The target is a DUF1499 domain-containing protein from the bacterial family Balneolaceae. Its binding site combines exposed hydrophobic loops with an arginine-rich helix, and the binder is a helical miniprotein of 93 residues.

Target sequence: MAQNIPNNPLPPCPVTPNCVRTSRNFDVGMDKLFGALSQIFEKEAHSYEVLDPKRIEIHAIYRIPVFGFKDDVDVILEEADGQTTIFIRSASRLGAYDLGVNKRRVNRIFRKLGSRI

Starting binder: SEEEKQDAINLKELLALEKLVKEGKATLANKIQLFQKYVLMIFKTHRKESKLIIKEYEEGYISEQEKEDEMKELHKEFIKALIYAFDDLFINN

Computed backbone of the complex, before any changes:
């Protein structure tokens, strides 16, 4: 029974250390947060794709420095009461060791979002 | 691109070696080759992450204390990754 997935719509992480799934609320509308996020992905991700016409679901790919391994970053944005929650999941396709990259990447994204809005 | 073609070759070799280990068919030479690939990946990842932490400090996103804490955690993860890779290939057959 999965009791700890009440509000995050993204898939749960497996028990491996190479997956982070979390959320944060920002006191801005969805368009502004999406614009800031897009700028971050344009500068830092290998590629990203908006999966929903209203820009509420995004998939970004980050490259590992050797062998072209890829990490997946999945985002869902949900706006309520003039505020927007970002739900984010960052996970490595490589199943061995991530050196904390996924956790650090998510923290970096949150920090840069805060500075841009 | 040529980098993408080389990456695909390197990935194919790594996956082939991992398959041999998983199936119990890897020679010692195979395990050494796979370990070398893991070490290369771990070192390059550590180098990239170190540069990113320093860049975030230089750009004002984190304090000096936060930079030092993140660098310390990164070094701990680097050592753990090396030890785990060694144990996985040579100790926990």
């Amino acid at each position: 029974m999965a009791q700890n997935i009440p509000n995050n719509p993204l898939p749960p992480c497996p028990v491996t250390p190479n997956c982070v799934r979390t959320s944060r609320n920002f006191d801005v509308g969805m368009d502004k947060l999406f614009g800031a996020l897009s700028q971050i992905f344009e500068k830092e991700a290998h590629s990203y794709e908006v999966l929903d016409p209203k820009r509420i679901e995004i998939h970004a790919i980050y490259r590992i420095p050797v062998f072209g391994f890829k990490d997946d970053v999945d985002v869902i944005l949900e706006e309520a009461d003039g505020q927007t929650t970002i739900f984010i999941r960052s996970a490595s396709r490589l199943g061995a060791y991530d050196l904390g990259v996924n956790k650090r990447r998510v923290n970096r994204i949150f920090r840069k979002l805060g500075s841009r809005i | 691109s040529e980098e993408e073609k080389q990456d695909a070759i390197n990935l194919k070799e790594l996956l082939a070696l991992e398959k041999l280990v998983k199936e119990g068919k890897a020679t010692l030479a195979n395990k050494i080759q796979l370990f070398q690939k893991y070490v290369l990946m771990i070192f390059k990842t550590h180098r990239k992450e170190s540069k990113l932490i320093i860049k975030e400090y230089e750009e004002g996103y984190i304090s000096e204390q936060e930079k030092e804490d993140e660098m310390k955690e990164l070094h701990k993860e680097f050592i753990k990754a090396l030890i785990y890779a060694f144990d996985d290939l040579f100790i926990n057959n």

One target loop carries Ile64, Pro65, Val66, Phe67 and Phe69, another carries Tyr97 and Leu99, and the helix presents Arg104, Arg108 and Arg111. Below, residues belong to the binder unless marked as the target's. Every structure and binding outcome here is predicted by computation, and none has been measured.

True or false: with tyrosine in place of Lys48, the binder no longer binds as well as the starting design. False; it is predicted to bind better. On the second helix, lysine hydrogen-bonds to the backbone of target Arg63 and touches target Pro65. Tyrosine gives up that bond and lies against target Ile64 and Pro65, a nonpolar patch that plausibly prefers an uncharged neighbour. The substitution is carried forward.

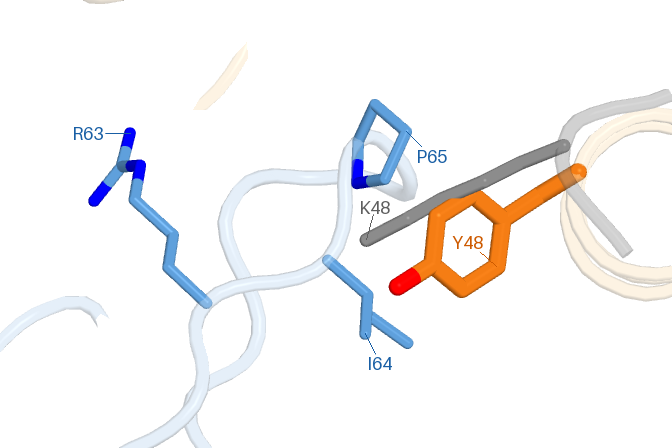
Tyrosine (orange) in place of Lys48 (gray), with target Arg63, Ile64 and Pro65 in blue. Throughout, dashed lines are the polar contacts of just the one model drawn; the description keeps to bonds found in a majority of the models.

Do tyrosine in place of Leu74 and aspartate in place of Glu77 make the binder less effective? Yes, predicted binding falls below the best design so far, and both are dropped. On the third helix, tyrosine keeps leucine's contacts with target Leu99 and Arg104, but the shorter aspartate loses target Leu99, as does Phe78. Poorer cover of that leucine may be the cost.

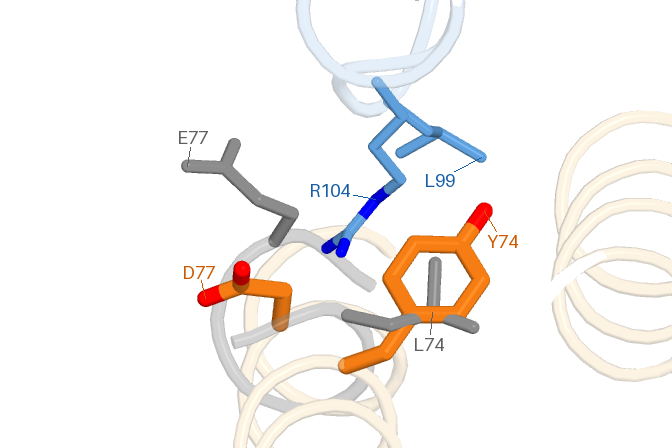
Tyrosine in place of Leu74 and aspartate in place of Glu77, beside target Leu99 and Arg104.

Could arginine in place of Lys37 and aspartate in place of Glu70 boost binding? No, they are expected to reduce it, and neither stays. Position 37 only grazes target Phe67 either way. Aspartate, one carbon shorter than glutamate, loses the salt bridge to target Arg104, while Tyr38 and Ile42 lose target Tyr97. Either substitution could be responsible.

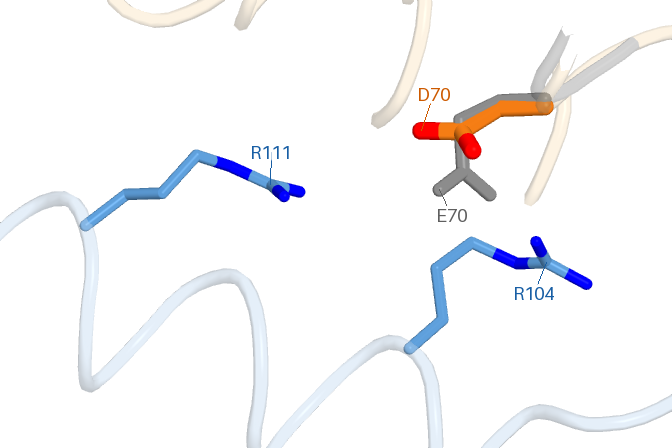
Aspartate in place of Glu70, near target Arg104 and Arg111.

Is methionine in place of Leu14 likely to gain or lose affinity? Probably neither; predicted affinity holds. Both side chains reach from the first helix to target Phe67 and Phe69, suggesting that either greasy residue can serve these rings. Leucine stays.

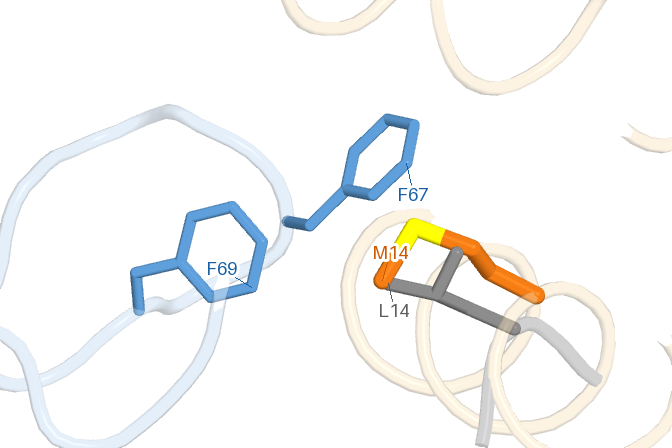
Methionine in place of Leu14, beside target Phe67 and Phe69.

How do tryptophan in place of Leu52 and tyrosine in place of Glu56 affect the favourability of binding? It goes down in the model, so both are discarded. These second-helix positions still touch target Arg108, and the rings add target Glu44 and Lys112, respectively. However, Glu56's salt bridge to target Arg111 disappears. Aromatic bulk may be a poor trade for charge here, even though Glu66 picks up that arginine.

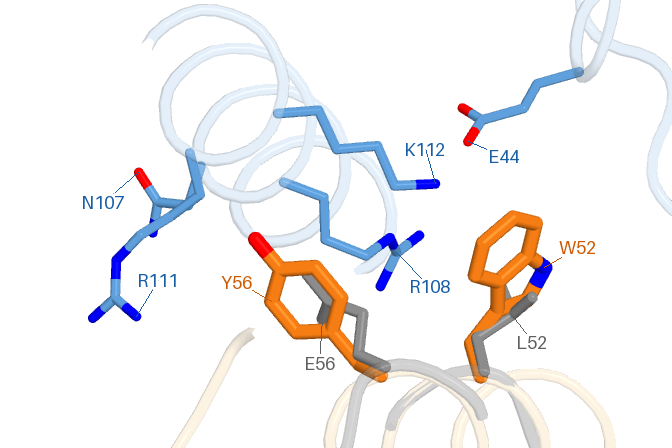
Tryptophan in place of Leu52 and tyrosine in place of Glu56, with target Glu44, Arg108, Arg111 and Lys112.

True or false: phenylalanine in place of Asp7 weakens binding. True, according to the prediction, so aspartate stays. From the first helix, it makes a salt bridge to target Arg63 and a hydrogen bond to the backbone of target Gly68. Phenylalanine rests against the same loop but can form neither interaction, which probably explains the loss.

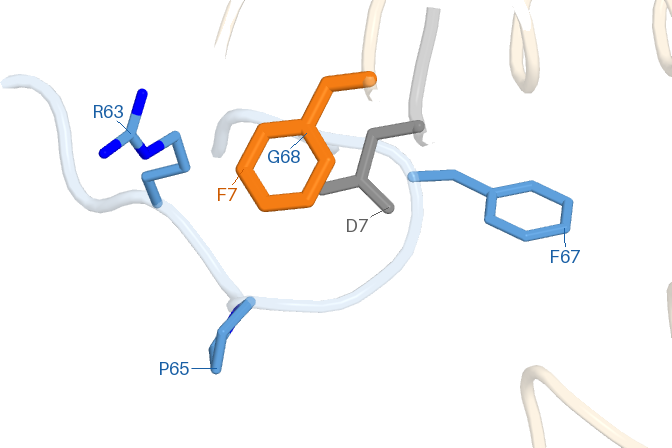
Phenylalanine in place of Asp7, with target Arg63, Pro65, Phe67 and Gly68.

Do valine in place of Tyr48, glutamine in place of Leu52 and phenylalanine in place of Ala85 render the binder less effective? No, it is modelled as about equally effective. Valine keeps target Pro65 but loses target Ile64, while positions 52 and 85 still meet target Arg108 and Tyr97, respectively. Each change may be tolerated, or their effects may cancel. None is kept.

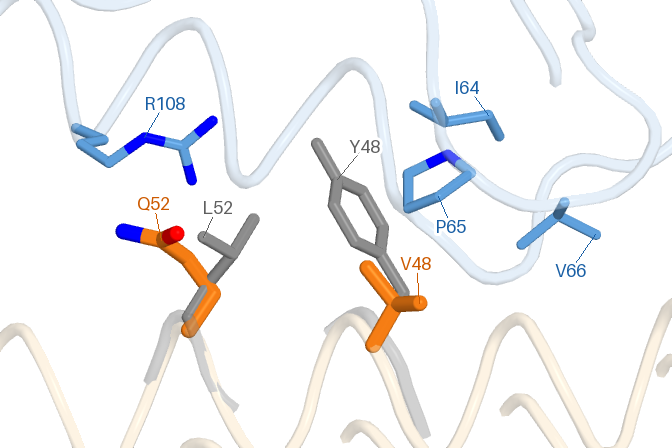
Valine in place of Tyr48 and glutamine in place of Leu52, with target Ile64, Pro65, Val66 and Arg108.

Could glutamine in place of Lys37, leucine in place of Glu70 and valine in place of Ala85 strengthen binding? No, computed binding stays about level, and they are set aside. Glutamine still just brushes target Phe67, and valine loses steady contact with target Tyr97. Leucine exchanges the salt bridge to target Arg104 for packing against target Arg111. Glu49 takes over that bridge, perhaps compensating in part.

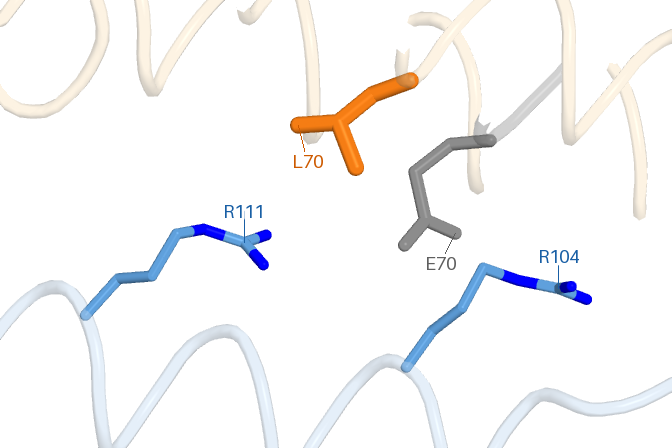
Leucine in place of Glu70, near target Arg104 and Arg111.

Should isoleucine in place of Leu11 raise or lower affinity? Neither is expected. The two isomers offer similar hydrophobic bulk from the first helix, and both sit against target Phe69. Leucine is retained.

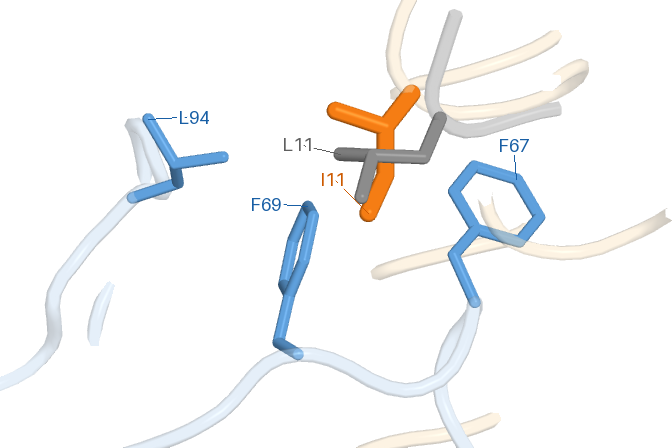
Isoleucine in place of Leu11, with target Phe67, Phe69 and Leu94.

What happens to the favourability of binding with aspartate in place of Glu4 and tryptophan in place of Leu74? It is predicted to fall, and the pair is dropped. Aspartate turns a glancing contact with target Arg63 into a salt bridge. Tryptophan keeps leucine's partners, but Glu77 and Phe78 both lose target Leu99. As with tyrosine earlier, a large ring at 74 may crowd its neighbours, although neither ring is tested alone.

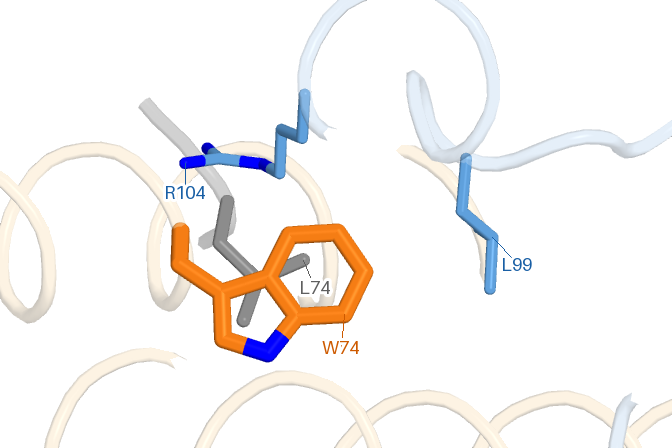
Tryptophan in place of Leu74, beside target Leu99 and Arg104.

True or false: with glutamine in place of Asn30, leucine in place of Lys37 and proline in place of Met41, binding falls short of the best design so far. True in the model, so none is adopted. Positions 30 and 37 make little or no contact before or after. Met41 touches target Val66, Phe67, Phe69 and Leu94, whereas proline reaches only the phenylalanines. Proline also lacks the backbone NH that a helix needs, making it the likeliest cause.

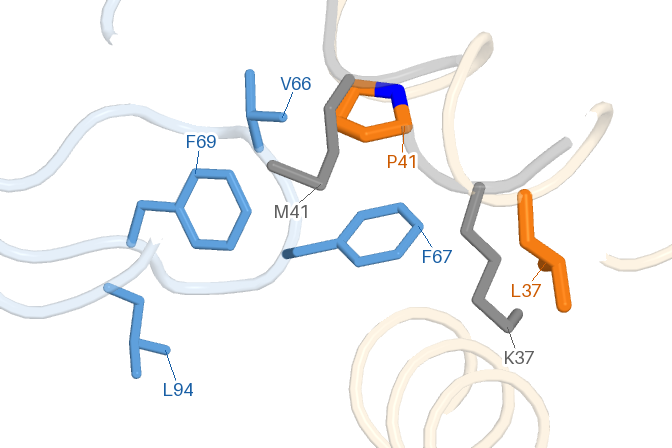
Proline in place of Met41 and leucine in place of Lys37, with target Val66, Phe67, Phe69 and Leu94.

Do leucine in place of Glu18 and lysine in place of Tyr84 make the binder less effective? No, it is predicted to be more effective, and this becomes the best design so far. Neither residue at 18 has a lasting target contact. On the third helix, Tyr84 touches target Ala96 and Tyr97, and lysine keeps only the latter. The contacts do not explain the gain.

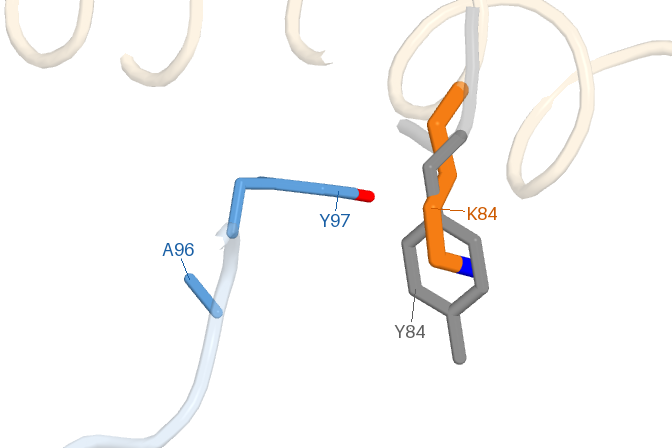
Lysine in place of Tyr84, beside target Ala96 and Tyr97.

Could arginine in place of Leu15 and isoleucine in place of Glu49 tighten binding? No, it is expected to stay about level, so neither is kept. Arginine loosens the first helix's contact with target Leu94. Isoleucine adds target Leu99 to its neighbours but forfeits a salt bridge to target Arg108, so gains and losses may balance.

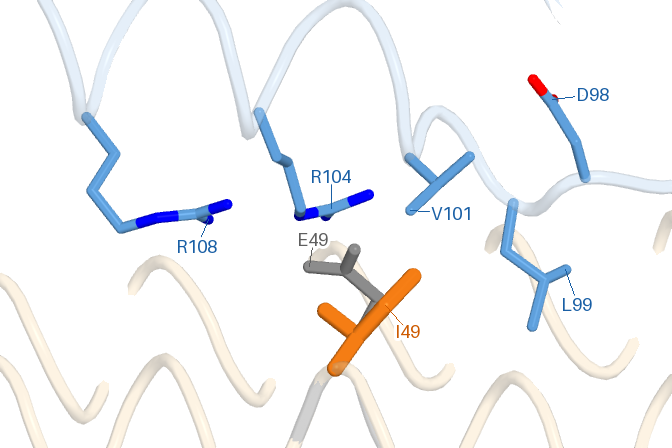
Isoleucine in place of Glu49, with target Leu99, Val101, Arg104 and Arg108.

Is a variant with proline in place of Leu14 and aspartate in place of Glu73 likely to gain or lose affinity? It is predicted to lose affinity and is discarded. Aspartate forms salt bridges to target Lys103 and Arg104, where glutamate hardly made contact. Proline, though, loses target Phe67 and Phe69 and may distort the first helix, which plausibly outweighs the new bridges.

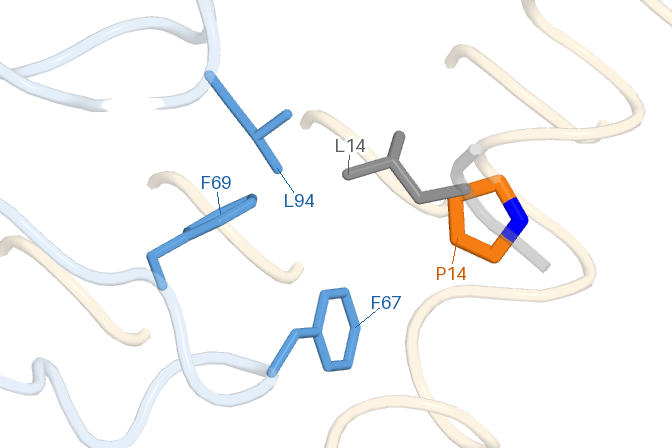
Proline in place of Leu14, with target Phe67, Phe69 and Leu94.

How does the favourability of binding respond to glutamate in place of Leu18, leucine in place of Lys37 and leucine in place of Glu77? It goes up in the prediction, and all three are carried forward. Position 18 regains its starting residue, still without steady contact. Leu37 keeps lysine's contact with target Phe67, and Leu77 stays on target Leu99 while giving up a salt bridge to target Arg104. Removing charges from beside these hydrophobic residues may help, though the contributions cannot be separated.

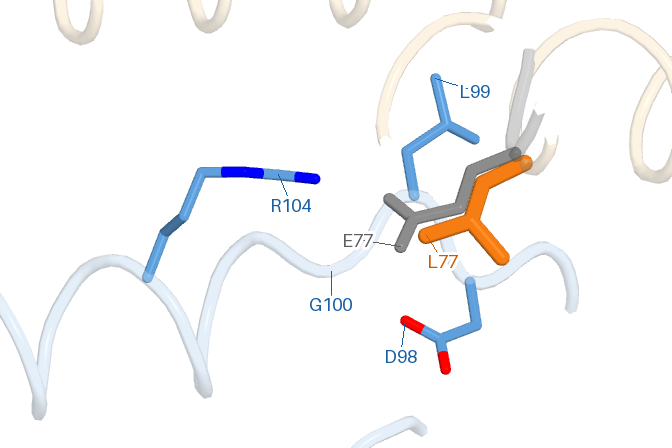
Leucine in place of Glu77, with target Asp98, Leu99, Gly100 and Arg104.

True or false: with leucine in place of Asn10, the binder no longer matches the best design so far. False; modelled binding is about the same. Both residues lean on target Phe67 from the first helix, and Lys44 now touches that ring too, with no evident benefit. Asparagine stays.

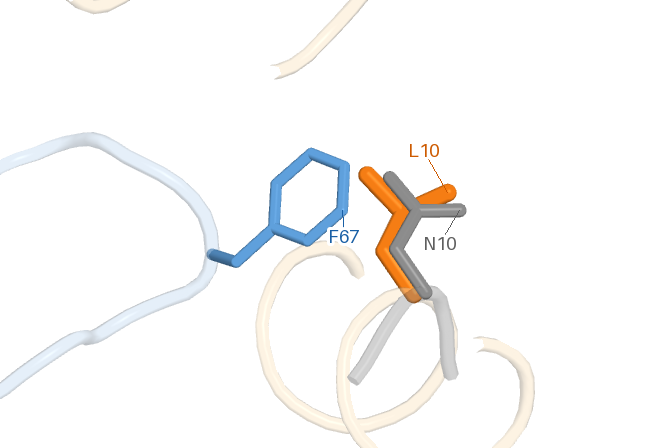
Leucine in place of Asn10, beside target Phe67.

The best design overall differs from the start by Leu37, Tyr48, Leu77 and Lys84. It is predicted to bind far better, with a confidently modelled interface.

Final binder: SEEEKQDAINLKELLALEKLVKEGKATLANKIQLFQLYVLMIFKTHRYESKLIIKEYEEGYISEQEKEDEMKELHKLFIKALIKAFDDLFINN

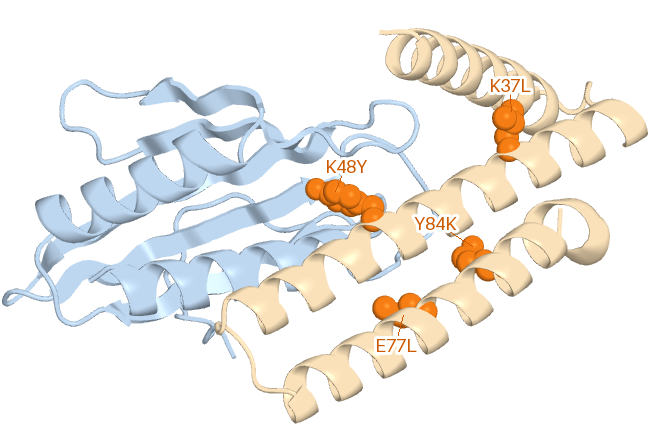
The final complex, with the target pale blue, the binder pale orange and side chains that differ from the start as orange spheres.

The predictions favor hydrophobic cover for both target loops. Leu11, Leu14, Leu37 and Met41 gather around target Phe67 and Phe69, with an uncharged residue such as tyrosine at 48 against target Pro65. Ile42, Leu74, Leu77 and Phe78 surround target Leu99, while Tyr38 and Lys84 meet target Tyr97.

They also favor keeping Asp7 for polar contact with the target's loop backbone, and Glu56 opposite target Arg111. Glu49 and Glu70 pair with target Arg104, though each can turn aliphatic in variants that hold level. They argue against phenylalanine at 7 and, judging from combined substitutions, against proline at 14 or 41, large rings at 74 or at 52 and 56 together, and the shorter aspartate at 70 or 77.